# Mutating a nanobody against a Pseudomonas acyl carrier protein

The target was the acyl carrier protein of an unclassified Pseudomonas.

Target sequence: MDREGVTQRVLDALGIILVDKSHIRDNATFAEMLLDDDDVQMLLERLEETFGCQFPQRVRESARKRPDRVSVPVIVDLIMLMGRDLPGRRLRR

Starting nanobody, numbered sequentially along the chain: EVQLQASGGGLVQPGGSLRLSCAASGISVSTVFLSWYRQAPGKQREVVATITAFGYTLYQDSVEGRFTISRDMAKNTVYLQMNSLKPEDTAVYFCNAIDMGRGDREYWGQGTQVTVSS

This is the structural model for those sequences.
Amino acid sequence: MDREGVTQRVLDALGIILVDKSHIRDNATFAEMLLDDDDVQMLLERLEETFGCQFPQRVRESARKRPDRVSVPVIVDLIMLMGRDLPGRRLRR
Amino acid sequence: EVQLQASGGGLVQPGGSLRLSCAASGISVSTVFLSWYRQAPGKQREVVATITAFGYTLYQDSVEGRFTISRDMAKNTVYLQMNSLKPEDTAVYFCNAIDMGRGDREYWGQGTQVTVSS
Repeated sequence: MDREGVTQRVLDALGIILVDKSHIRDNATFAEMLLDDDDVQMLLERLEETFGCQFPQRVRESARKRPDRVSVPVIVDLIMLMGRDLPGRRLRR
Repeated sequence: EVQLQASGGGLVQPGGSLRLSCAASGISVSTVFLSWYRQAPGKQREVVATITAFGYTLYQDSVEGRFTISRDMAKNTVYLQMNSLKPEDTAVYFCNAIDMGRGDREYWGQGTQVTVSS
């Protein structure tokens, strides 16, 4: 699945989770979309099921501490990276 | 043509620091996934750190808190700041770029030796 397809799946998941959809954009940060901790947990769990992956534990921490630094493109980056086994050791999740 | 030129290796005492640099040409460091790998003698090459296209960073457990990957868009360069170095960090270090937007093309730099003497 290419980057555009992954992005659309992330946007679809946000549309299911968020009541107020007016801030959802393909370049939005979690801060801009007003995600709280429960929203982040639901989003990441849904995406983990959709893509068969596990997000690094730090993603939840980053979203809580710096929601201005976690965005739709960052989440898409992580999904695409986790879909590709790197040579040698896997990075910490 | 894409080229990655790594530098900054050397000999350092335990607890010391080094900064590795990887200057890129033919690609922009802002549009690709950039990683540092290392390979110790007799071992498989392993990923140490990655910075994704949109700037998220990931680290191998053994280097977390000690190593920092970063990039400078103006210089088109990726760095690995290595602090609190240990003898087990001794390896040849390689920079790597993956352009996932264009056929998942992968590029490697030459290695730079890091030796942490006990």

All structures and effects on binding here were computed predictions, not measurements.

## Round 1: F54Y and L58F

We began with F54Y and L58F, both in the binder's CDR2. Predicted binding was greatly diminished. F54 had rested against the target's R3, P73 and D77, and L58 against its L78 and L91. With a hydroxyl added to one and a ring to the other, no reliable complex emerged, and either mutation could have been responsible.

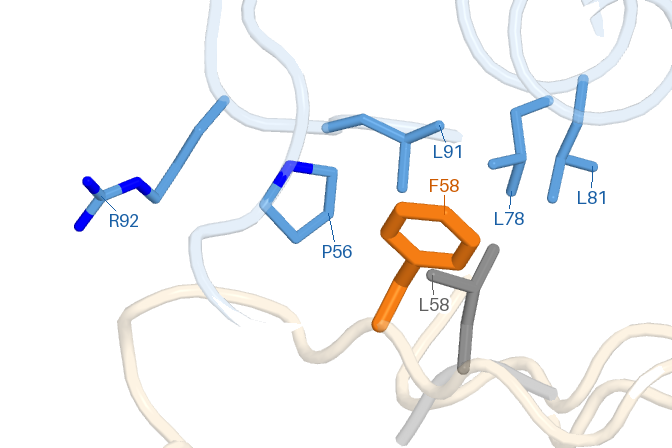
L58F near target L78 and L91, with the old side chain gray, the new one orange and target residues blue. Here and below, any dashes link polar atoms that lie close in one sampled model; only those that persist from model to model count as bonds in the text.

## Round 2: A53K and Y56N

Next, A53K and Y56N in CDR2: probably a far worse binder, by the prediction. The backbone of A53 had hydrogen-bonded to target D77. Y56 had lain against the target's V59, V74 and L78 while hydrogen-bonding to S62. The variant could not be placed with confidence. Asparagine may have been too small and polar for that greasy patch, though the lysine could also have hurt.

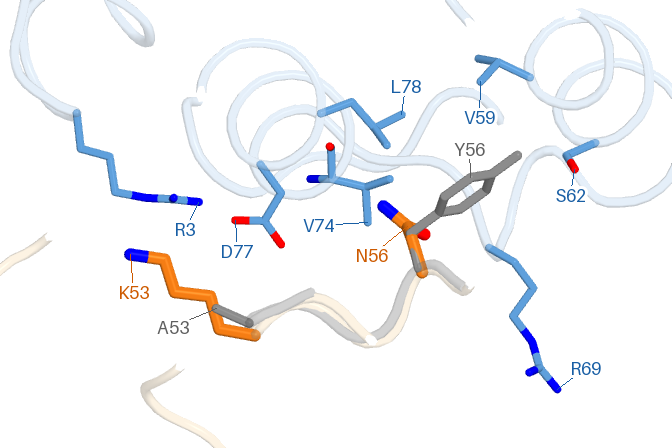
Y56N and A53K, overlaid on the earlier pose, near target S62, V74 and D77.

## Round 3: F33Y and I98P

With F33Y in CDR1 and I98P in CDR3 applied, expected binding was sharply reduced. F33 had touched target D77 and L81, and I98 had touched target R84. Afterwards the docking was uncertain. Burying a hydroxyl can be costly, and proline can distort a loop's base, but this pair could not separate those possibilities.

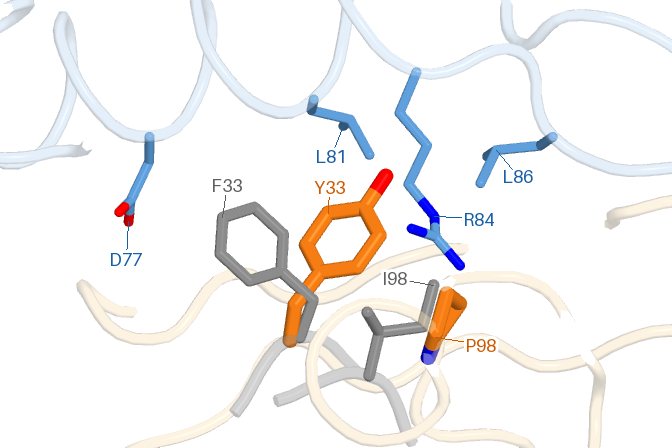
F33Y and I98P, placed on the earlier pose, beside target D77, L81 and R84.

## Round 4: L58V

The binder bearing L58V was predicted to stick less well than the best design so far. This CDR2 leucine had met the target's leucines L78 and L91, and valine gave no dependable arrangement. Valine is also hydrophobic but a carbon shorter, which suggested that reach and shape mattered here.

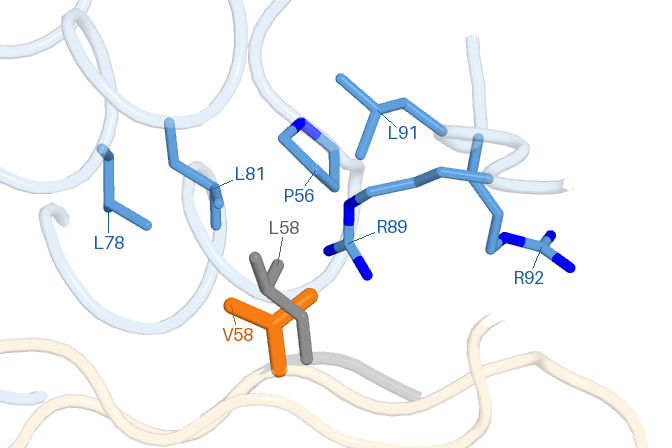
L58V beside target L78, L81 and L91.

## Round 5: D104P

Here we examined D104P, in CDR3. Modelled binding fell steeply. The aspartate had formed a salt bridge with target R84, whereas the proline variant had no convincing placement. Proline both removed the negative charge and constrained the backbone, so either effect might have explained the loss.

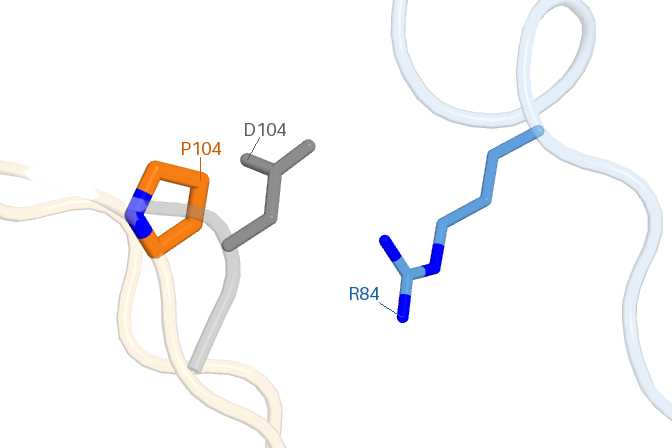
D104P, superimposed on the earlier pose, with target R84.

## Round 6: D104G

Then D104G, at the same CDR3 position: probably a much weaker binder, as computed. The carboxylate facing target R84 was gone again, and the complex was again poorly defined. Rigid proline and flexible glycine had now fared alike, pointing to the missing charge as the likely common cause.

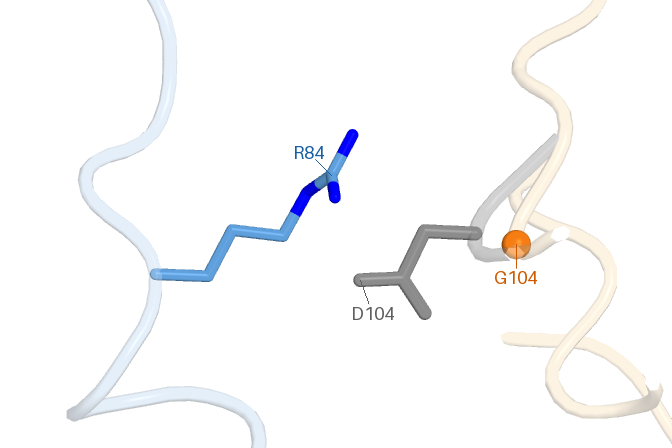
D104G, overlaid on the earlier pose, with target R84.

## Round 7: F33K

With F33K in place, predicted binding dropped a long way. The CDR1 ring that had leaned on target D77 and L81 became a flexible, charged chain, and no trustworthy pose remained. A lysine near an aspartate may sound attractive, but it probably could not replace a broad nonpolar face against L81.

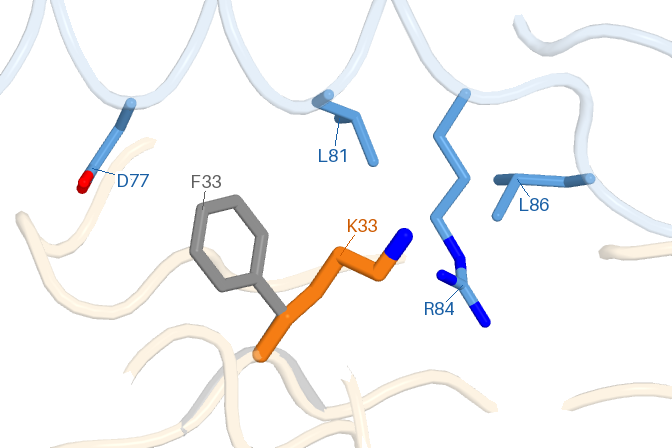
F33K, set on the earlier pose, near target D77 and L81.

## Round 8: F33L and I98L

The binder carrying F33L and I98L was expected to hold far more weakly than the best design so far. The original CDR1 and CDR3 residues had covered target D77, L81 and R84; the new contacts could not be established. Both replacements were hydrophobic, so greasiness alone apparently fell short at one or both positions.

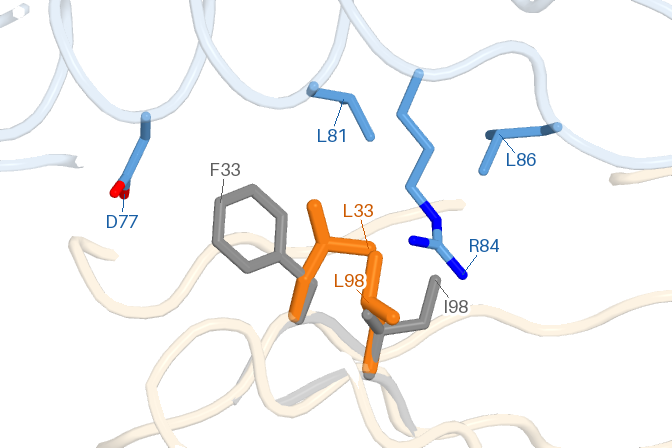
F33L and I98L, overlaid on the earlier pose, near target L81, R84 and L86.

## Round 9: M100V

Here we looked at M100V, in CDR3. Computed binding was diminished. Methionine had stretched across the target's M80, L81 and R84, while valine only grazed M80, and the binder shifted on the target. A long, flexible side chain seemed to reach a surface that a short, branched one could not.

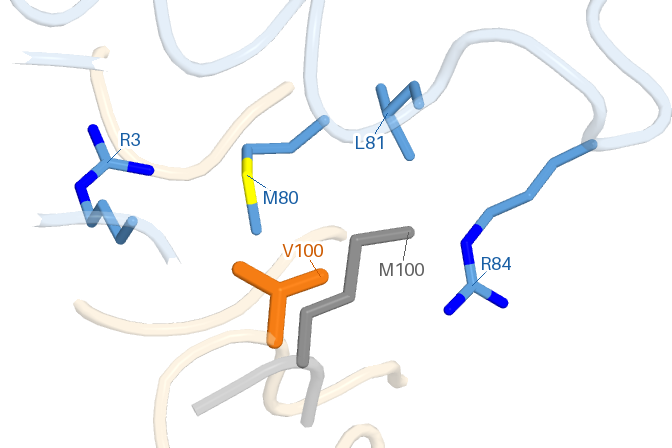
M100V with target M80, L81 and R84.

## Round 10: T52K

On to T52K, in CDR2: probably a far poorer binder, according to the model. Threonine had nestled against target D77 and hydrogen-bonded to it. Lysine offered a complementary charge, yet produced no credible complex. The space beside D77 was perhaps too tight for so long a side chain.

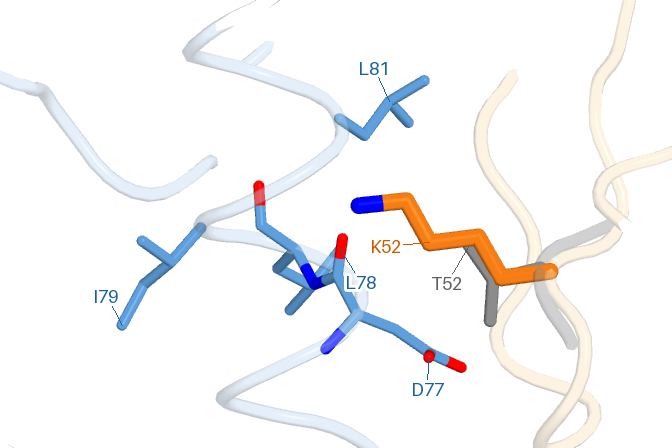
T52K, placed on the earlier pose, near target D77, L78 and L81.

## Round 11: F54T and Y56E

With F54T and Y56E applied, modelled binding was severely reduced. CDR2 lost the ring beside target P73 and the ring over target V59, V74 and L78, and the binder's position became unclear. Putting glutamate's charge on that nonpolar patch was a plausible cause, although neither mutation was isolated.

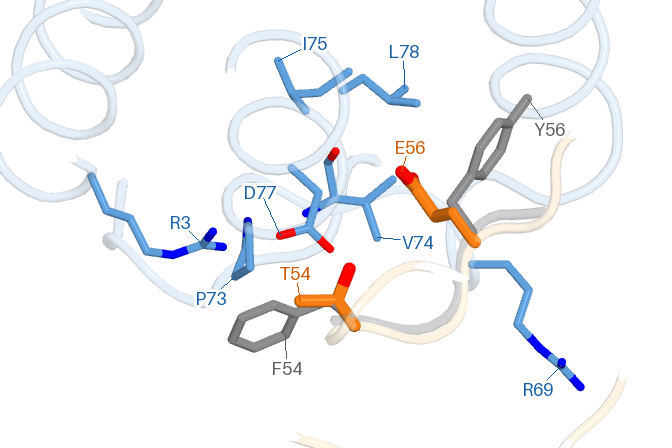
Y56E and F54T, superimposed on the earlier pose, near target P73, V74 and L78.

## Round 12: F54P

The binder bearing F54P was predicted to stick much worse than the best design so far. Besides its ring contacts, F54 had made a backbone hydrogen bond to target D77. The variant gave no reliable pose. Proline lacks an amide hydrogen, so it may have broken that bond or bent CDR2 out of shape.

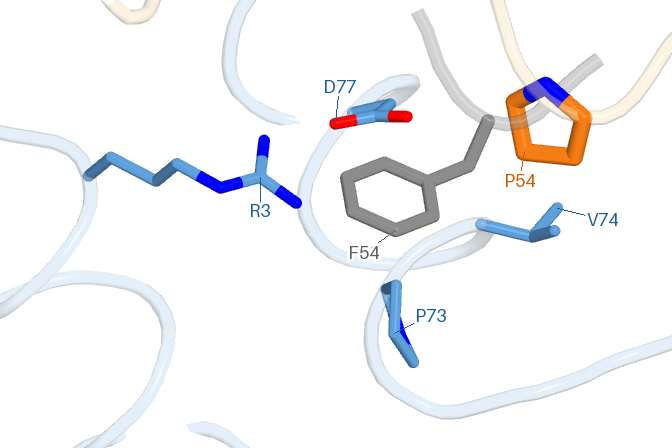
F54P beside target R3, P73 and D77.

## Round 13: F54A and I98L

Here we examined F54A together with I98L. Predicted binding was enhanced, and both were carried forward in the new best design so far. In CDR2, alanine gave up target R3 but sat against P73 and V74, keeping the backbone hydrogen bond to D77. In CDR3, leucine touched target L86 where isoleucine had touched R84.

The gain could not be assigned to either mutation alone. Still, the ring at 54 was dispensable in this pairing, and F33L became the likelier culprit in round 8.

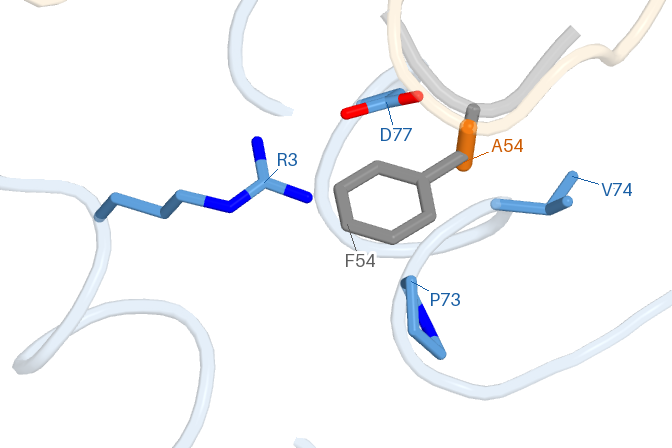
F54A beside target P73, V74 and D77.

## Round 14: T52G

Next, T52G: probably a far worse binder, as modelled. Threonine had supplied both packing and a hydrogen bond to target D77, and glycine scarcely reached that residue. Removing the side chain probably left a gap, and it may also have loosened CDR2.

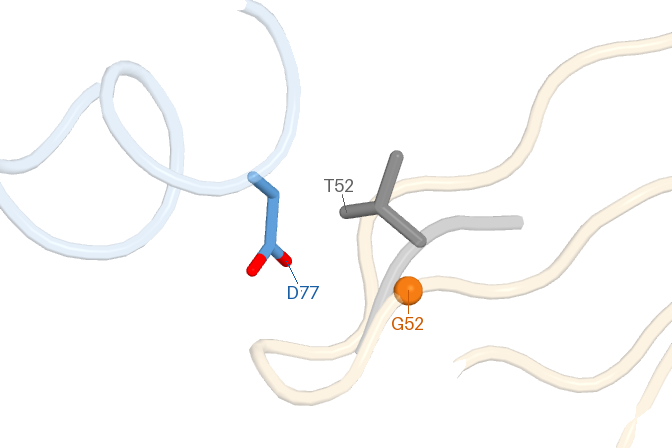
T52G next to target D77.

## Round 15: T52V

With T52V applied, expected binding was greatly enhanced, making this the best design so far. Valine stayed against target D77 without threonine's hydrogen bond. The two residues have nearly the same shape, with a methyl replacing the hydroxyl. Taken with lysine and glycine, this suggested that position 52 needed a compact, branched filler more than a polar partner for D77.

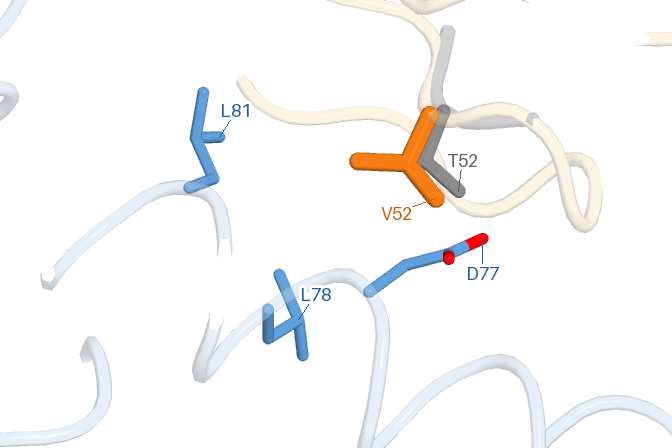
T52V with target D77, L78 and L81.

## Round 16: Y56D and L98I

The binder carrying Y56D and L98I was computed to hold far less well than the best design so far. Y56 had still covered the target's nonpolar patch and bonded to its S62, while L98 by now lay against target R84. The variant had no well-defined placement. Since L98I merely restored the starting residue, suspicion fell mainly on the short, charged aspartate.

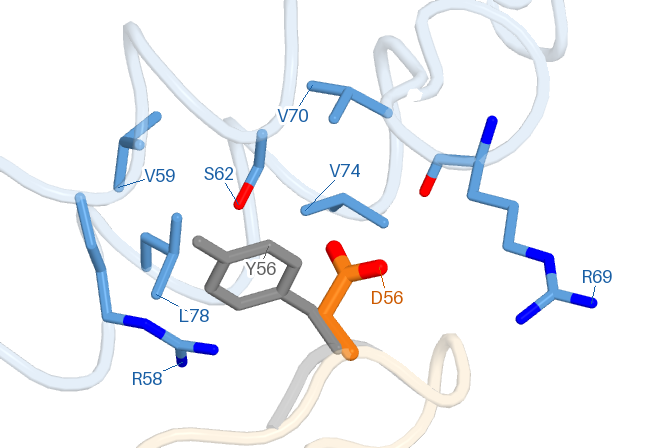
Y56D, set on the earlier pose, near target V59, S62, V74 and L78.

## Round 17: Y56K and T57R

Here we considered Y56K and T57R, neighbors in CDR2. Predicted binding was heavily diminished. Alongside the tyrosine's contacts, the backbone of T57 had hydrogen-bonded to target R58. No convincing complex remained. Losing the ring probably hurt, and the new positive charges may have repelled R58, but their shares could not be told apart.

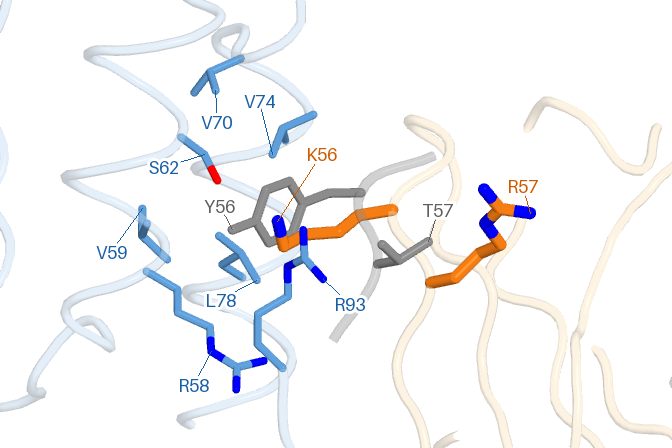
Y56K and T57R near target R58, V59, S62 and V74.

## Round 18: L58Y

Then L58Y, in CDR2: probably a much poorer binder, by the computation. Leucine had been tucked against target P56, L78 and L91, and tyrosine exchanged those partners for L81. With the smaller valine also unfavorable, this site seemed to suit leucine's particular size and shape.

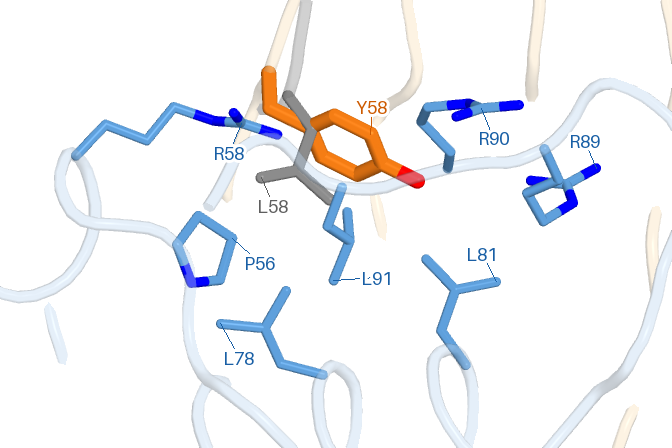
L58Y among target P56, L78, L81 and L91.

## Round 19: A53P

With A53P applied, modelled binding was enhanced, and the mutation was kept. Alanine's backbone hydrogen bond to target D77 gave way to the proline ring resting against that same residue. Proline may have steadied CDR2 in a suitable shape. Its very different result one position along, at 54, showed how local such effects could be.

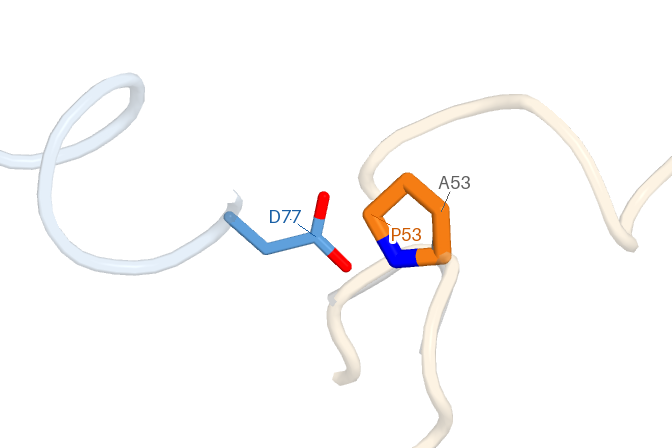
A53P next to target D77.

## The design with T52V, A53P, F54A and I98L

The best design overall carried T52V, A53P, F54A and I98L. It was predicted to bind far better than the starting nanobody, with a confidently modelled interface.

Final sequence: EVQLQASGGGLVQPGGSLRLSCAASGISVSTVFLSWYRQAPGKQREVVATIVPAGYTLYQDSVEGRFTISRDMAKNTVYLQMNSLKPEDTAVYFCNALDMGRGDREYWGQGTQVTVSS

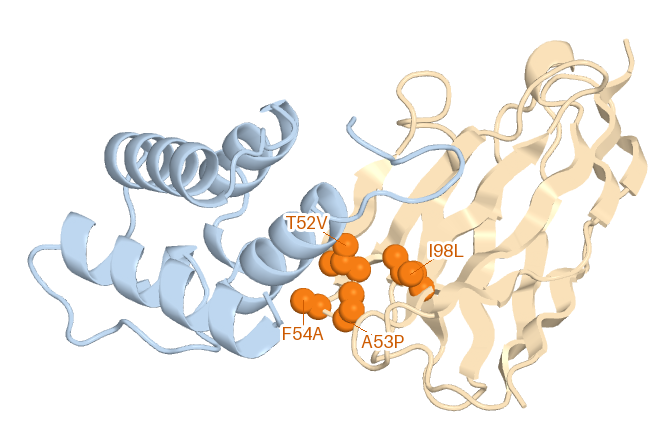
The whole final complex, with the target pale blue, the binder pale orange and side chains that differ from the start as orange spheres.

## What this target wanted from a binder

The predictions favored a compact stretch of CDR2 against the target's helical P73, V74 and D77. That meant valine at binder position 52, proline at 53, and alanine at 54 with its backbone bond to D77 intact. That alanine was only assessed together with leucine at 98, which ended up against target R84.

Around this center, they favored keeping the binder's larger hydrophobic residues: F33 on target D77 and L81, L58 on target L78 and L91, and M100 across target M80, L81 and R84. Binder Y56 supplied a ring for target V59, V74 and L78 and a hydrogen bond to S62, although it was never mutated alone. Acidic binder residues met the target's arginines, D104 pairing with R84 and the untested framework residue E64 with R58.

The predictions argued against lysine at 33 or 52, glycine at 52, proline at 54, valine or tyrosine at 58, shortening M100 and removing the charge at 104. Less directly, they also discouraged trading the ring at 56 for a small polar or a charged side chain. Even beside the target's acidic D77, they favored a close nonpolar fit over an added positive charge.